# Substitutions in a minibinder against a mucin-binding protein

The target is a mucin-binding protein from Lactobacillus helveticus.

Target sequence: MKHGTVTYNPHDNPAKPGEPINPNDPNSPKVTDNDVDYSKSVKENIHYVGAGDQTPSDNVQNVTLTRSITVDRVTGNIISSTKWQPSQIDYK

Starting binder sequence: SKPIVFVGEMTLEPDDPGDEPLRETAKIKVTPGGPVAQQVEIQRRLFRRLLRRLLRRLRRRRRRRR

The predicted pose of the binder on its target:
Amino acid sequence: MKHGTVTYNPHDNPAKPGEPINPNDPNSPKVTDNDVDYSKSVKENIHYVGAGDQTPSDNVQNVTLTRSITVDRVTGNIISSTKWQPSQIDYK
Amino acid sequence: SKPIVFVGEMTLEPDDPGDEPLRETAKIKVTPGGPVAQQVEIQRRLFRRLLRRLLRRLRRRRRRRR
């Protein structure tokens, strides 16, 4: 018998660990920390040296990497995840 | 002329405990009066290199299973 799935990500369907995966079934498996491991923060820093008065200033940005995680609603097992990619905002 | 040589050093610092920073450097050789666009291109190249390395590291962690 095929199981339904749920896909978690930070934009469309965020979740918290401990919540039931099926909100209509409180006996369903609970969301785990691994099910919501779909966002990472990365600090980007570039520093220049060696051009004297023409040396460019430092540049610091935060970059967010995101993915989606698909979970089996019956077993609670992770079926798949998408590749990590930078968010749309970080491309500027 | 004499070219101007400078170095760009980019660091990506993941927020997760236990993730080591990734760092790359690039040397830039420009003739005096060179365009600012070279700085932007080098920033983009360093970011692309470091991001690719970080994404490869994240894929290799697949041995952590549920």

Every structure here is predicted, and every verdict on binding is computed from those models rather than measured.

1. What do the conservative substitutions V5I and E9D do in the binder's first strand? Predicted binding stays about the same, and the starting design remains the parent sequence. Binder residue 5 only grazes target Gly50, whether it is valine or isoleucine. Asp9 keeps the hydrogen bond that Glu9 makes to target His47. That bond joins backbone to backbone, as in a β-sheet, so shortening the side chain need not disturb it.

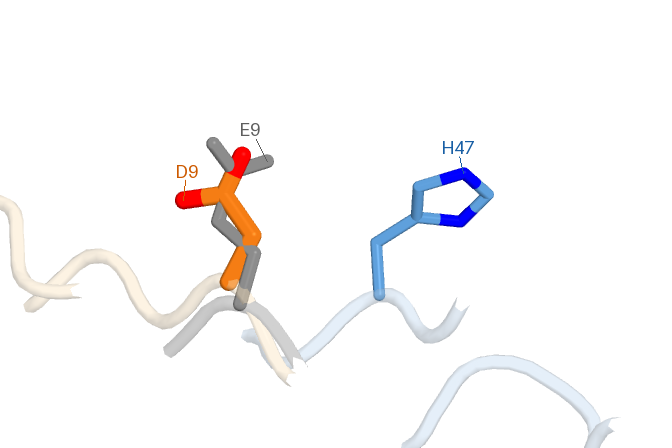
E9D beside target His47, with the old side chain in gray, the new one in orange and the target in blue. Throughout, dashed lines are the polar contacts of just the one model drawn; the discussion ignores those that don't recur across predictions.

2. What if the same strand takes V7T, T11I and P14V? The variant is a comparable predicted binder and is not kept. Binder positions 7 and 11 retain their backbone bonds to target Val49 and Asn45. Val14 rests against target Lys40 and Val42, where proline made little contact, but binder Asp15 lets go of target Ser41, and Asp16 loses its salt bridge to target Lys40. Gains and losses may cancel.

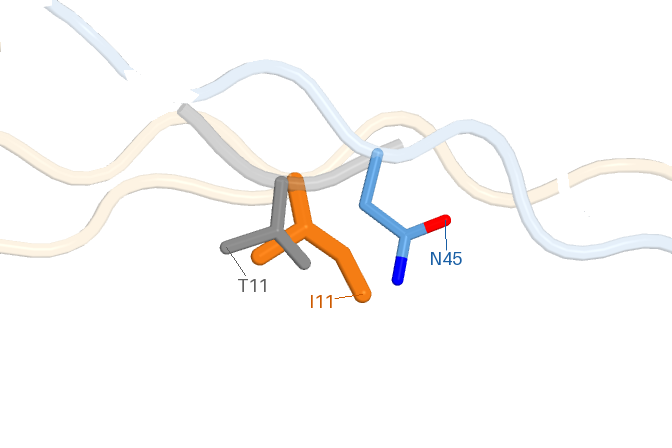
The binder's T11I substitution, shown with target Asn45.

3. How does the binder's helix respond to L46I and F47H? The result is a poorer predicted binder. Binder position 46 loses its faint contact with target Ile46. His47 lies against target Glu44 and Val63, as Phe47 did, and adds a hydrogen bond to Glu44. That bond may not repay the cost of putting a smaller, polar ring in place of a hydrophobic one, though the two substitutions are not tested apart.

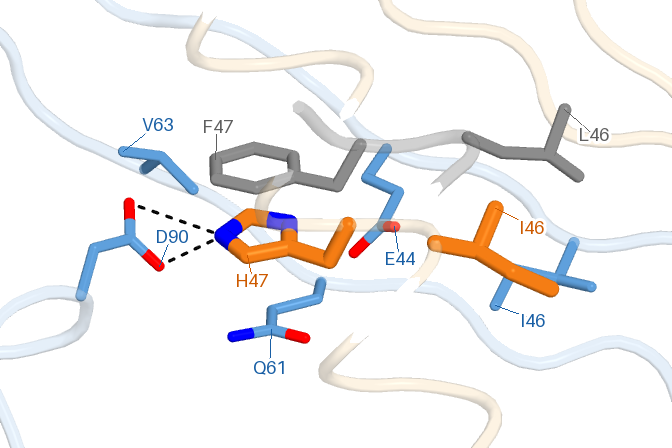
F47H and L46I among target Glu44, Ile46, Gln61, Val63 and Asp90.

4. What follows from G8A in the first strand and K29V in the second? This is a better predicted binder, and it becomes the parent sequence. Binder Gly8 only skims target His47 and Tyr48, whereas alanine sets a methyl group against Tyr48. Further along, binder Glu13 gains a salt bridge to target Lys43. Position 29 has no steady contact with the target before or after. Alanine may fill a gap and stiffen the strand, but valine, which favors strands, could also help through the binder's fold.

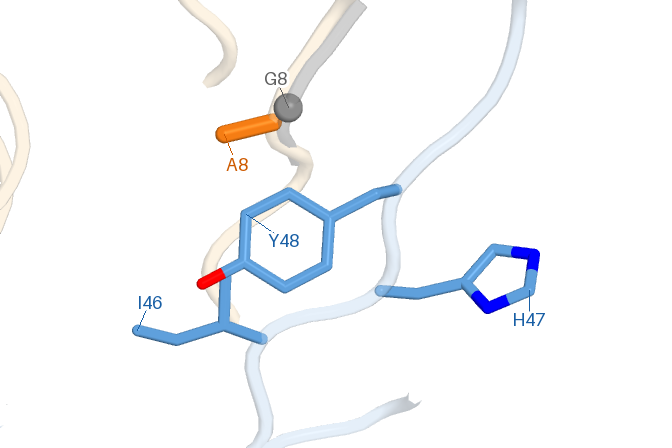
G8A alongside target Ile46, His47 and Tyr48.

5. Does P14W, which puts a large ring at the end of the first strand, make a difference? Predicted binding hardly changes, and the parent sequence stays. Trp14 leans on target Lys40 and Val42, where proline only brushed Ser41 and Val42, but binder Asp15 loses its backbone bond to target Ser41. The same trade accompanied valine in variant 2, suggesting that proline helps position the loop that follows it.

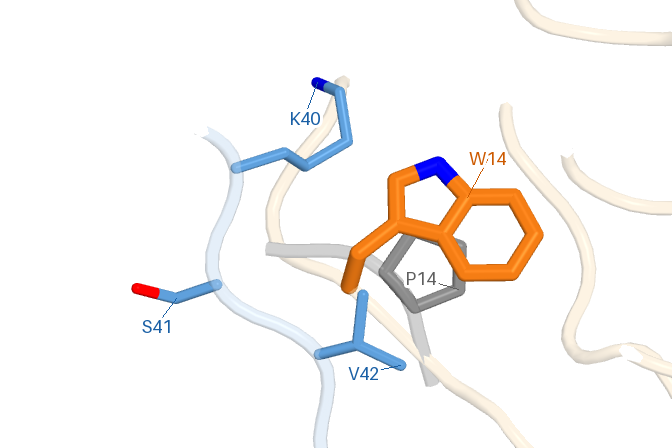
P14W next to target Lys40, Ser41 and Val42.

6. What happens when F6D, E9K and V40T come together? They give a poorer predicted binder. Binder Phe6 lies against target Tyr48, Ala51 and Pro56; aspartate leaves Tyr48 and Pro56 and hydrogen bonds to the backbone of target Val49 and Gly50. Binder Thr40 lacks valine's contact with target Tyr91, while Lys9 keeps the backbone bond to target His47. Lost hydrophobic contact is a plausible cause, though no single substitution can be blamed.

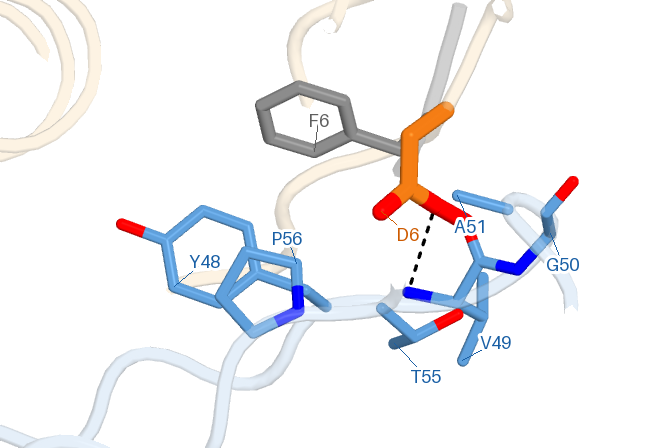
F6D with target Tyr48, Val49, Gly50, Ala51, Thr55 and Pro56.

7. How does the design fare with L12V, Q39R and Q43E? It comes out a poorer predicted binder. The shorter Val12 still reaches target Val42 but no longer Glu44. Binder Arg39 meets target Tyr48 and Pro56 more fully than glutamine did. Binder Glu43 keeps the hydrogen bond to Tyr48, but both it and its neighbor Arg44 lose contact with target Tyr91. Partly burying a new charge could be costly, as could trimming the leucine.

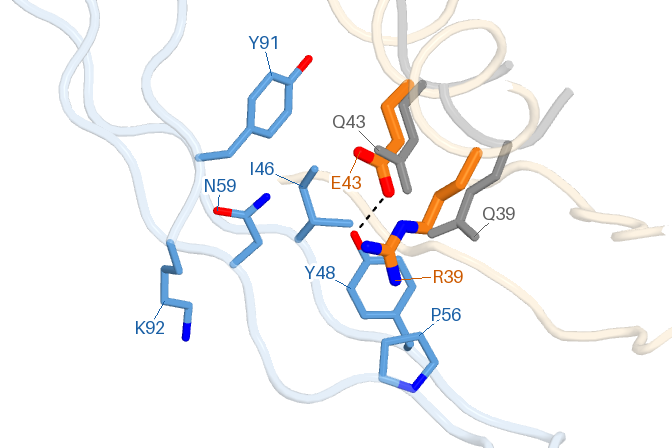
Q43E and Q39R amid target Ile46, Tyr48, Pro56, Asn59, Tyr91 and Lys92.

8. What should we expect from F6I, E13R and F47L? The variant is a poorer predicted binder, and it shifts on the target. Binder Ile6 keeps target Tyr48 and Ala51 but misses Pro56. Arg13 retains the backbone bond to target Lys43 but cannot form glutamate's salt bridge. Binder Phe47, which in this parent sequence meets target Val63, Pro86 and Ile89, gives way to a leucine that merely grazes Ile46 and Tyr48. Any of these losses could contribute.

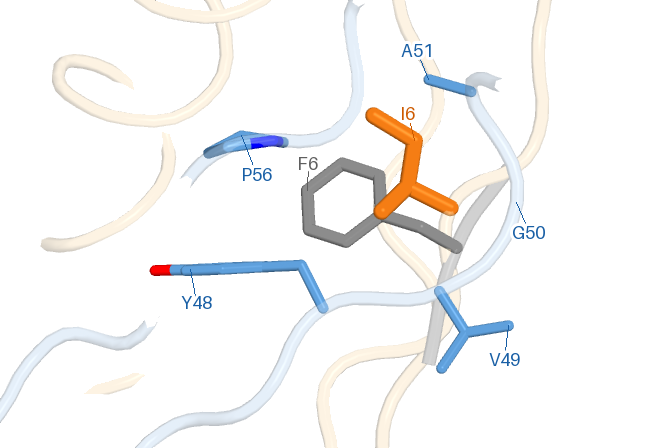
F6I beside target Tyr48, Val49, Gly50, Ala51 and Pro56.

9. What does E9I do on its own? It makes a better predicted binder and is carried forward. Binder Ile9 preserves the backbone bond to target His47 and adds side-chain contact with His47 and Val49, although binder Val7 loses its own side-chain contact with Val49. A β-branched, hydrophobic residue suits a strand and can cover its neighbors across the sheet. That probably explains the gain, since glutamate, aspartate and lysine here offered only the backbone bond.

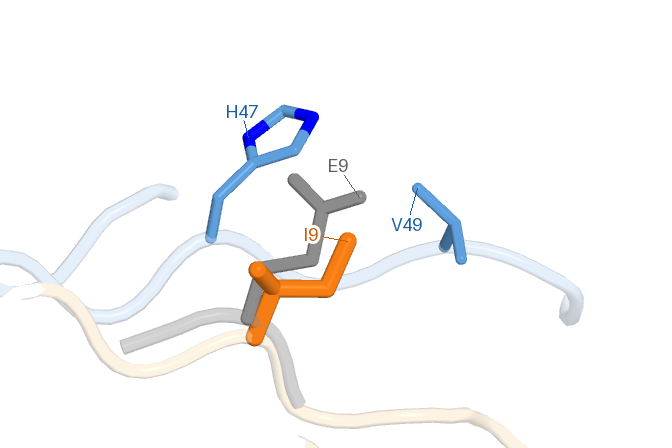
E9I opposite target His47 and Val49.

10. Where do F6Y, Q43H and L55I take the design? They yield a better predicted binder, and all three enter the parent sequence. Binder Tyr6 keeps phenylalanine's contacts with target Tyr48, Ala51 and Pro56. His43, like glutamine, hydrogen bonds to target Tyr48 and touches Tyr91, though it gives up Ile46. Ile55 stays on target Trp84. The additions lie elsewhere: binder Asp19 forms a salt bridge with target Lys40, and binder Phe47 and Leu54 reach target Tyr91 and Leu65, respectively. The whole binder may sit more snugly, but the credit cannot be divided.

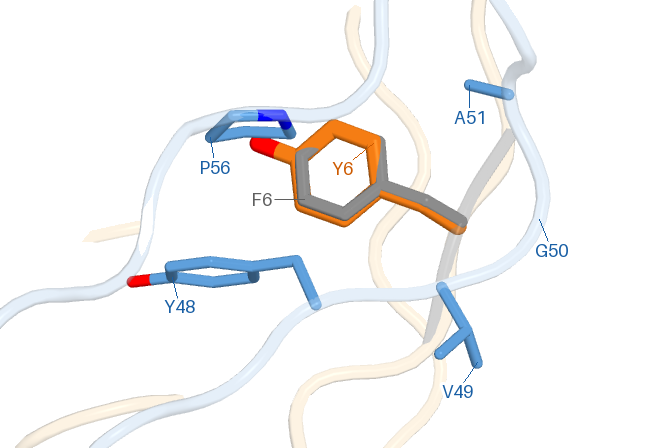
F6Y shown with target Tyr48, Val49, Gly50, Ala51 and Pro56.

11. Does R59Q, near the end of the helix, matter? It does, giving a poorer predicted binder. Binder Arg59 scarcely reaches target Lys83, whereas glutamine settles against it and hydrogen bonds to the backbone of target Trp84. Distant contacts come and go, with binder Met10 and Val40 both leaving target Tyr91. The local contacts do not explain this outcome.

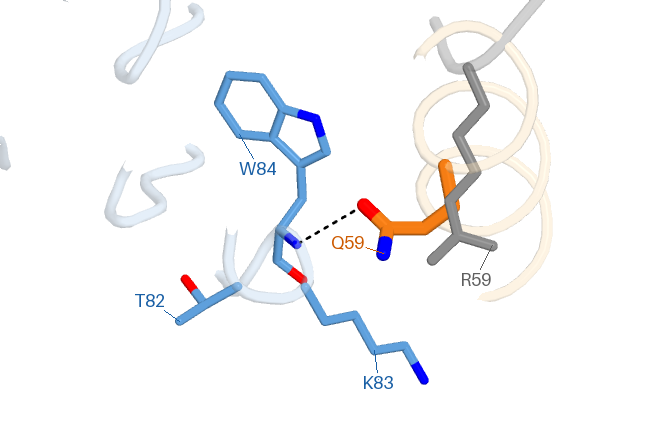
R59Q near target Thr82, Lys83 and Trp84.

12. What comes of pairing Y6F with F47L? A far poorer predicted binder results. Binder Phe6 keeps tyrosine's partners and adds target Gly50. Leu47, however, touches target Glu44 and abandons the patch of Val63, Pro86, Ile89 and Tyr91 that phenylalanine covered. Since Phe6 served in earlier parent sequences, suspicion falls mainly on F47L, whose side chain may be too small to span the patch, although the lost tyrosine hydroxyl could matter too.

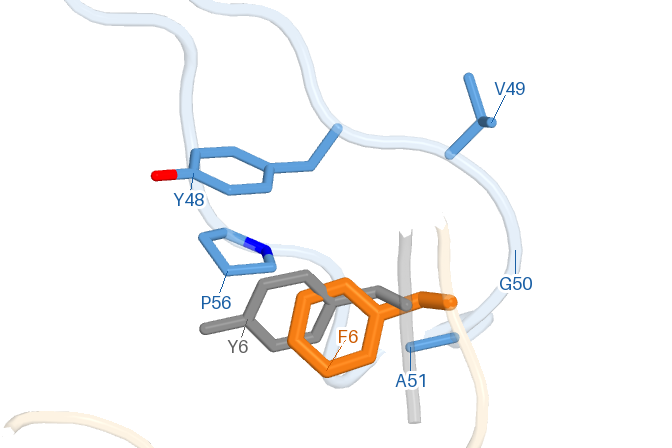
Y6F alongside target Tyr48, Val49, Gly50, Ala51 and Pro56.

13. How do M10Q, F47V and L51E play out? This variant is a far poorer predicted binder, and it sits differently on the target. Binder Gln10 hydrogen bonds to target Glu44 and keeps Ile46, but lacks methionine's contact with Tyr91. Val47 moves from phenylalanine's patch to target Leu65 and Trp84, while Glu51 trades leucine's partners, target Leu65 and Pro86, for Lys83 and Trp84. Making this hydrophobic face smaller and more polar probably unseats the helix.

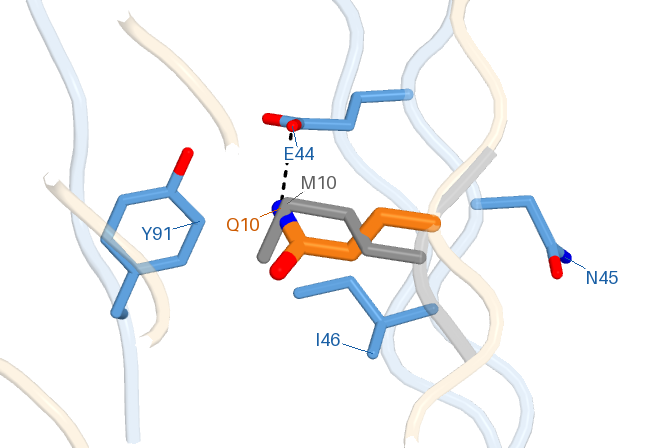
M10Q among target Glu44, Asn45, Ile46 and Tyr91.

14. What is the effect of A8V, E13V and R44L? The variant is about as good a predicted binder as the parent sequence, which stays. Binder Val8 meets target Tyr48 as alanine does, and Leu44 takes over arginine's contact with target Tyr91. Val13 keeps the backbone bond to target Lys43. Binder Glu13 makes no steady salt bridge in this parent sequence, so there may be little to lose in removing its charge.

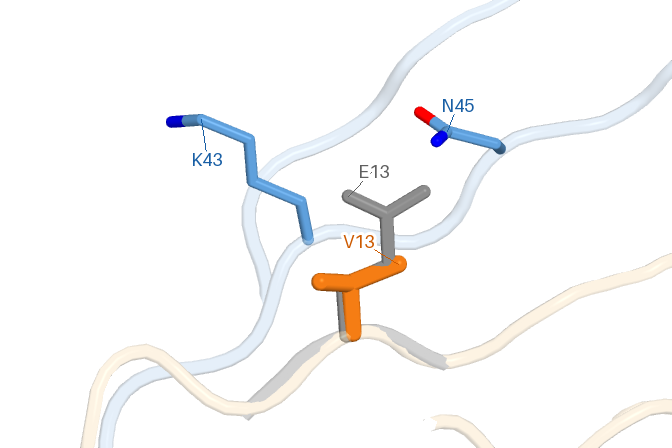
E13V beside target Lys43 and Asn45.

15. What happens when V7A shortens a side chain in the first strand? Predicted binding is essentially unchanged, and valine is retained. Binder Ala7 makes the same backbone bond to target Val49, and no other contact changes. Together with the threonine in variant 2, this suggests that position 7 contributes chiefly through its backbone.

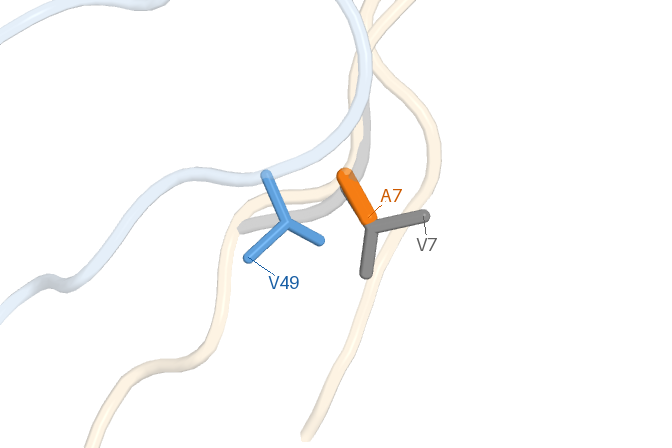
V7A opposite target Val49.

16. And if the binder takes Y6K, V7I and V40T? It becomes a far poorer predicted binder. Binder Lys6 still lies along target Tyr48 and Pro56 but loses Ala51. Ile7 adds side-chain contact with target Val49. Binder Val40 rests on target Tyr91 and Lys92, whereas the similarly shaped but polar threonine only skims Tyr91. Variant 6 also combined V40T with loss of the ring at position 6, so either or both may be responsible.

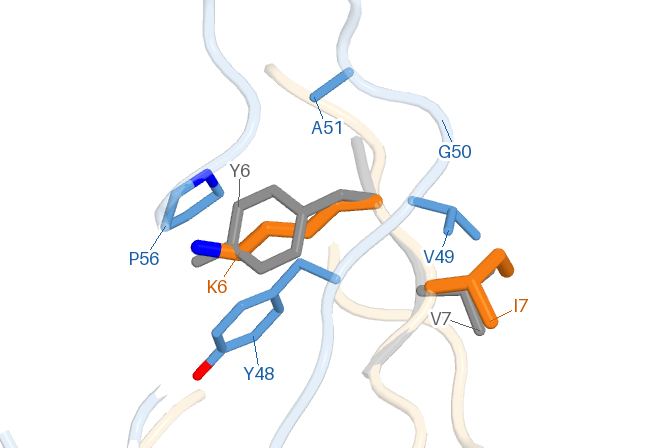
Y6K and V7I with target Tyr48, Val49, Gly50, Ala51 and Pro56.

17. What does an aromatic ring do when L58Y places it in the helix? The variant is a similar predicted binder and is not adopted. Binder Tyr58 keeps leucine's contact with target Lys40 but not with Trp84. Binder Asp19 loses its salt bridge to Lys40, while binder Arg61 no longer holds a like charge near that lysine. These changes may offset each other.

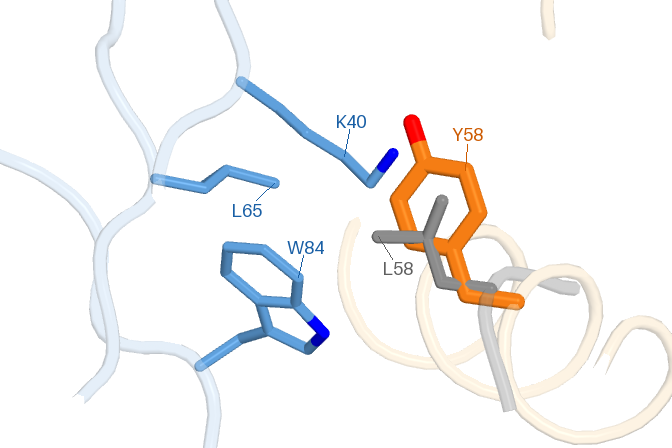
L58Y near target Lys40, Leu65 and Trp84.

The best design overall is variant 10, which carries F6Y, G8A, E9I, K29V, Q43H and L55I and is a far better predicted binder than the starting design.

Final binder sequence: SKPIVYVAIMTLEPDDPGDEPLRETAKIVVTPGGPVAQQVEIHRRLFRRLLRRLIRRLRRRRRRRR

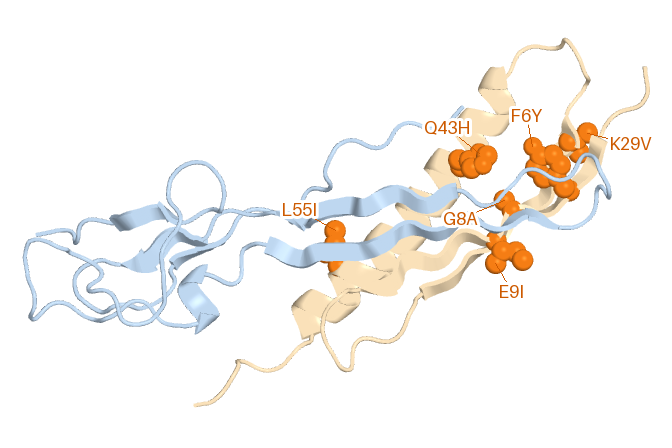
The whole final complex, with the target in pale blue, the binder in pale orange and the side chains that differ from the start as orange spheres.

What, then, does this target want from a binder? The predictions favor a strand that pairs with the target's Ser41 to Val49 stretch through the backbone of binder positions 7, 9, 11, 13 and 15. Positions 7, 11 and 13 tolerate some change of side chain, while position 9 benefits from isoleucine covering target His47 and Val49. Around target Tyr48, the favored designs have an aromatic ring at binder position 6, alanine or valine at 8, and a hydrogen-bonding residue such as histidine at 43.

The predictions also favor a continuous hydrophobic face on the binder: Met10 and Val40 against target Tyr91, Leu12 against target Val42, Phe47 across target Val63, Pro86, Ile89 and Tyr91, and Leu51 and Ile55 toward target Leu65 and Trp84. Acidic loop residues at binder positions 16 and 19 complement target Lys40.

The models argue against replacing binder Phe47, removing the ring at 6 or putting threonine at 40, although each of these comes only in combination with other substitutions. R59Q is disfavored on its own. A new hydrogen bond is no assurance of better predicted binding here, particularly when hydrophobic contact is lost along the way.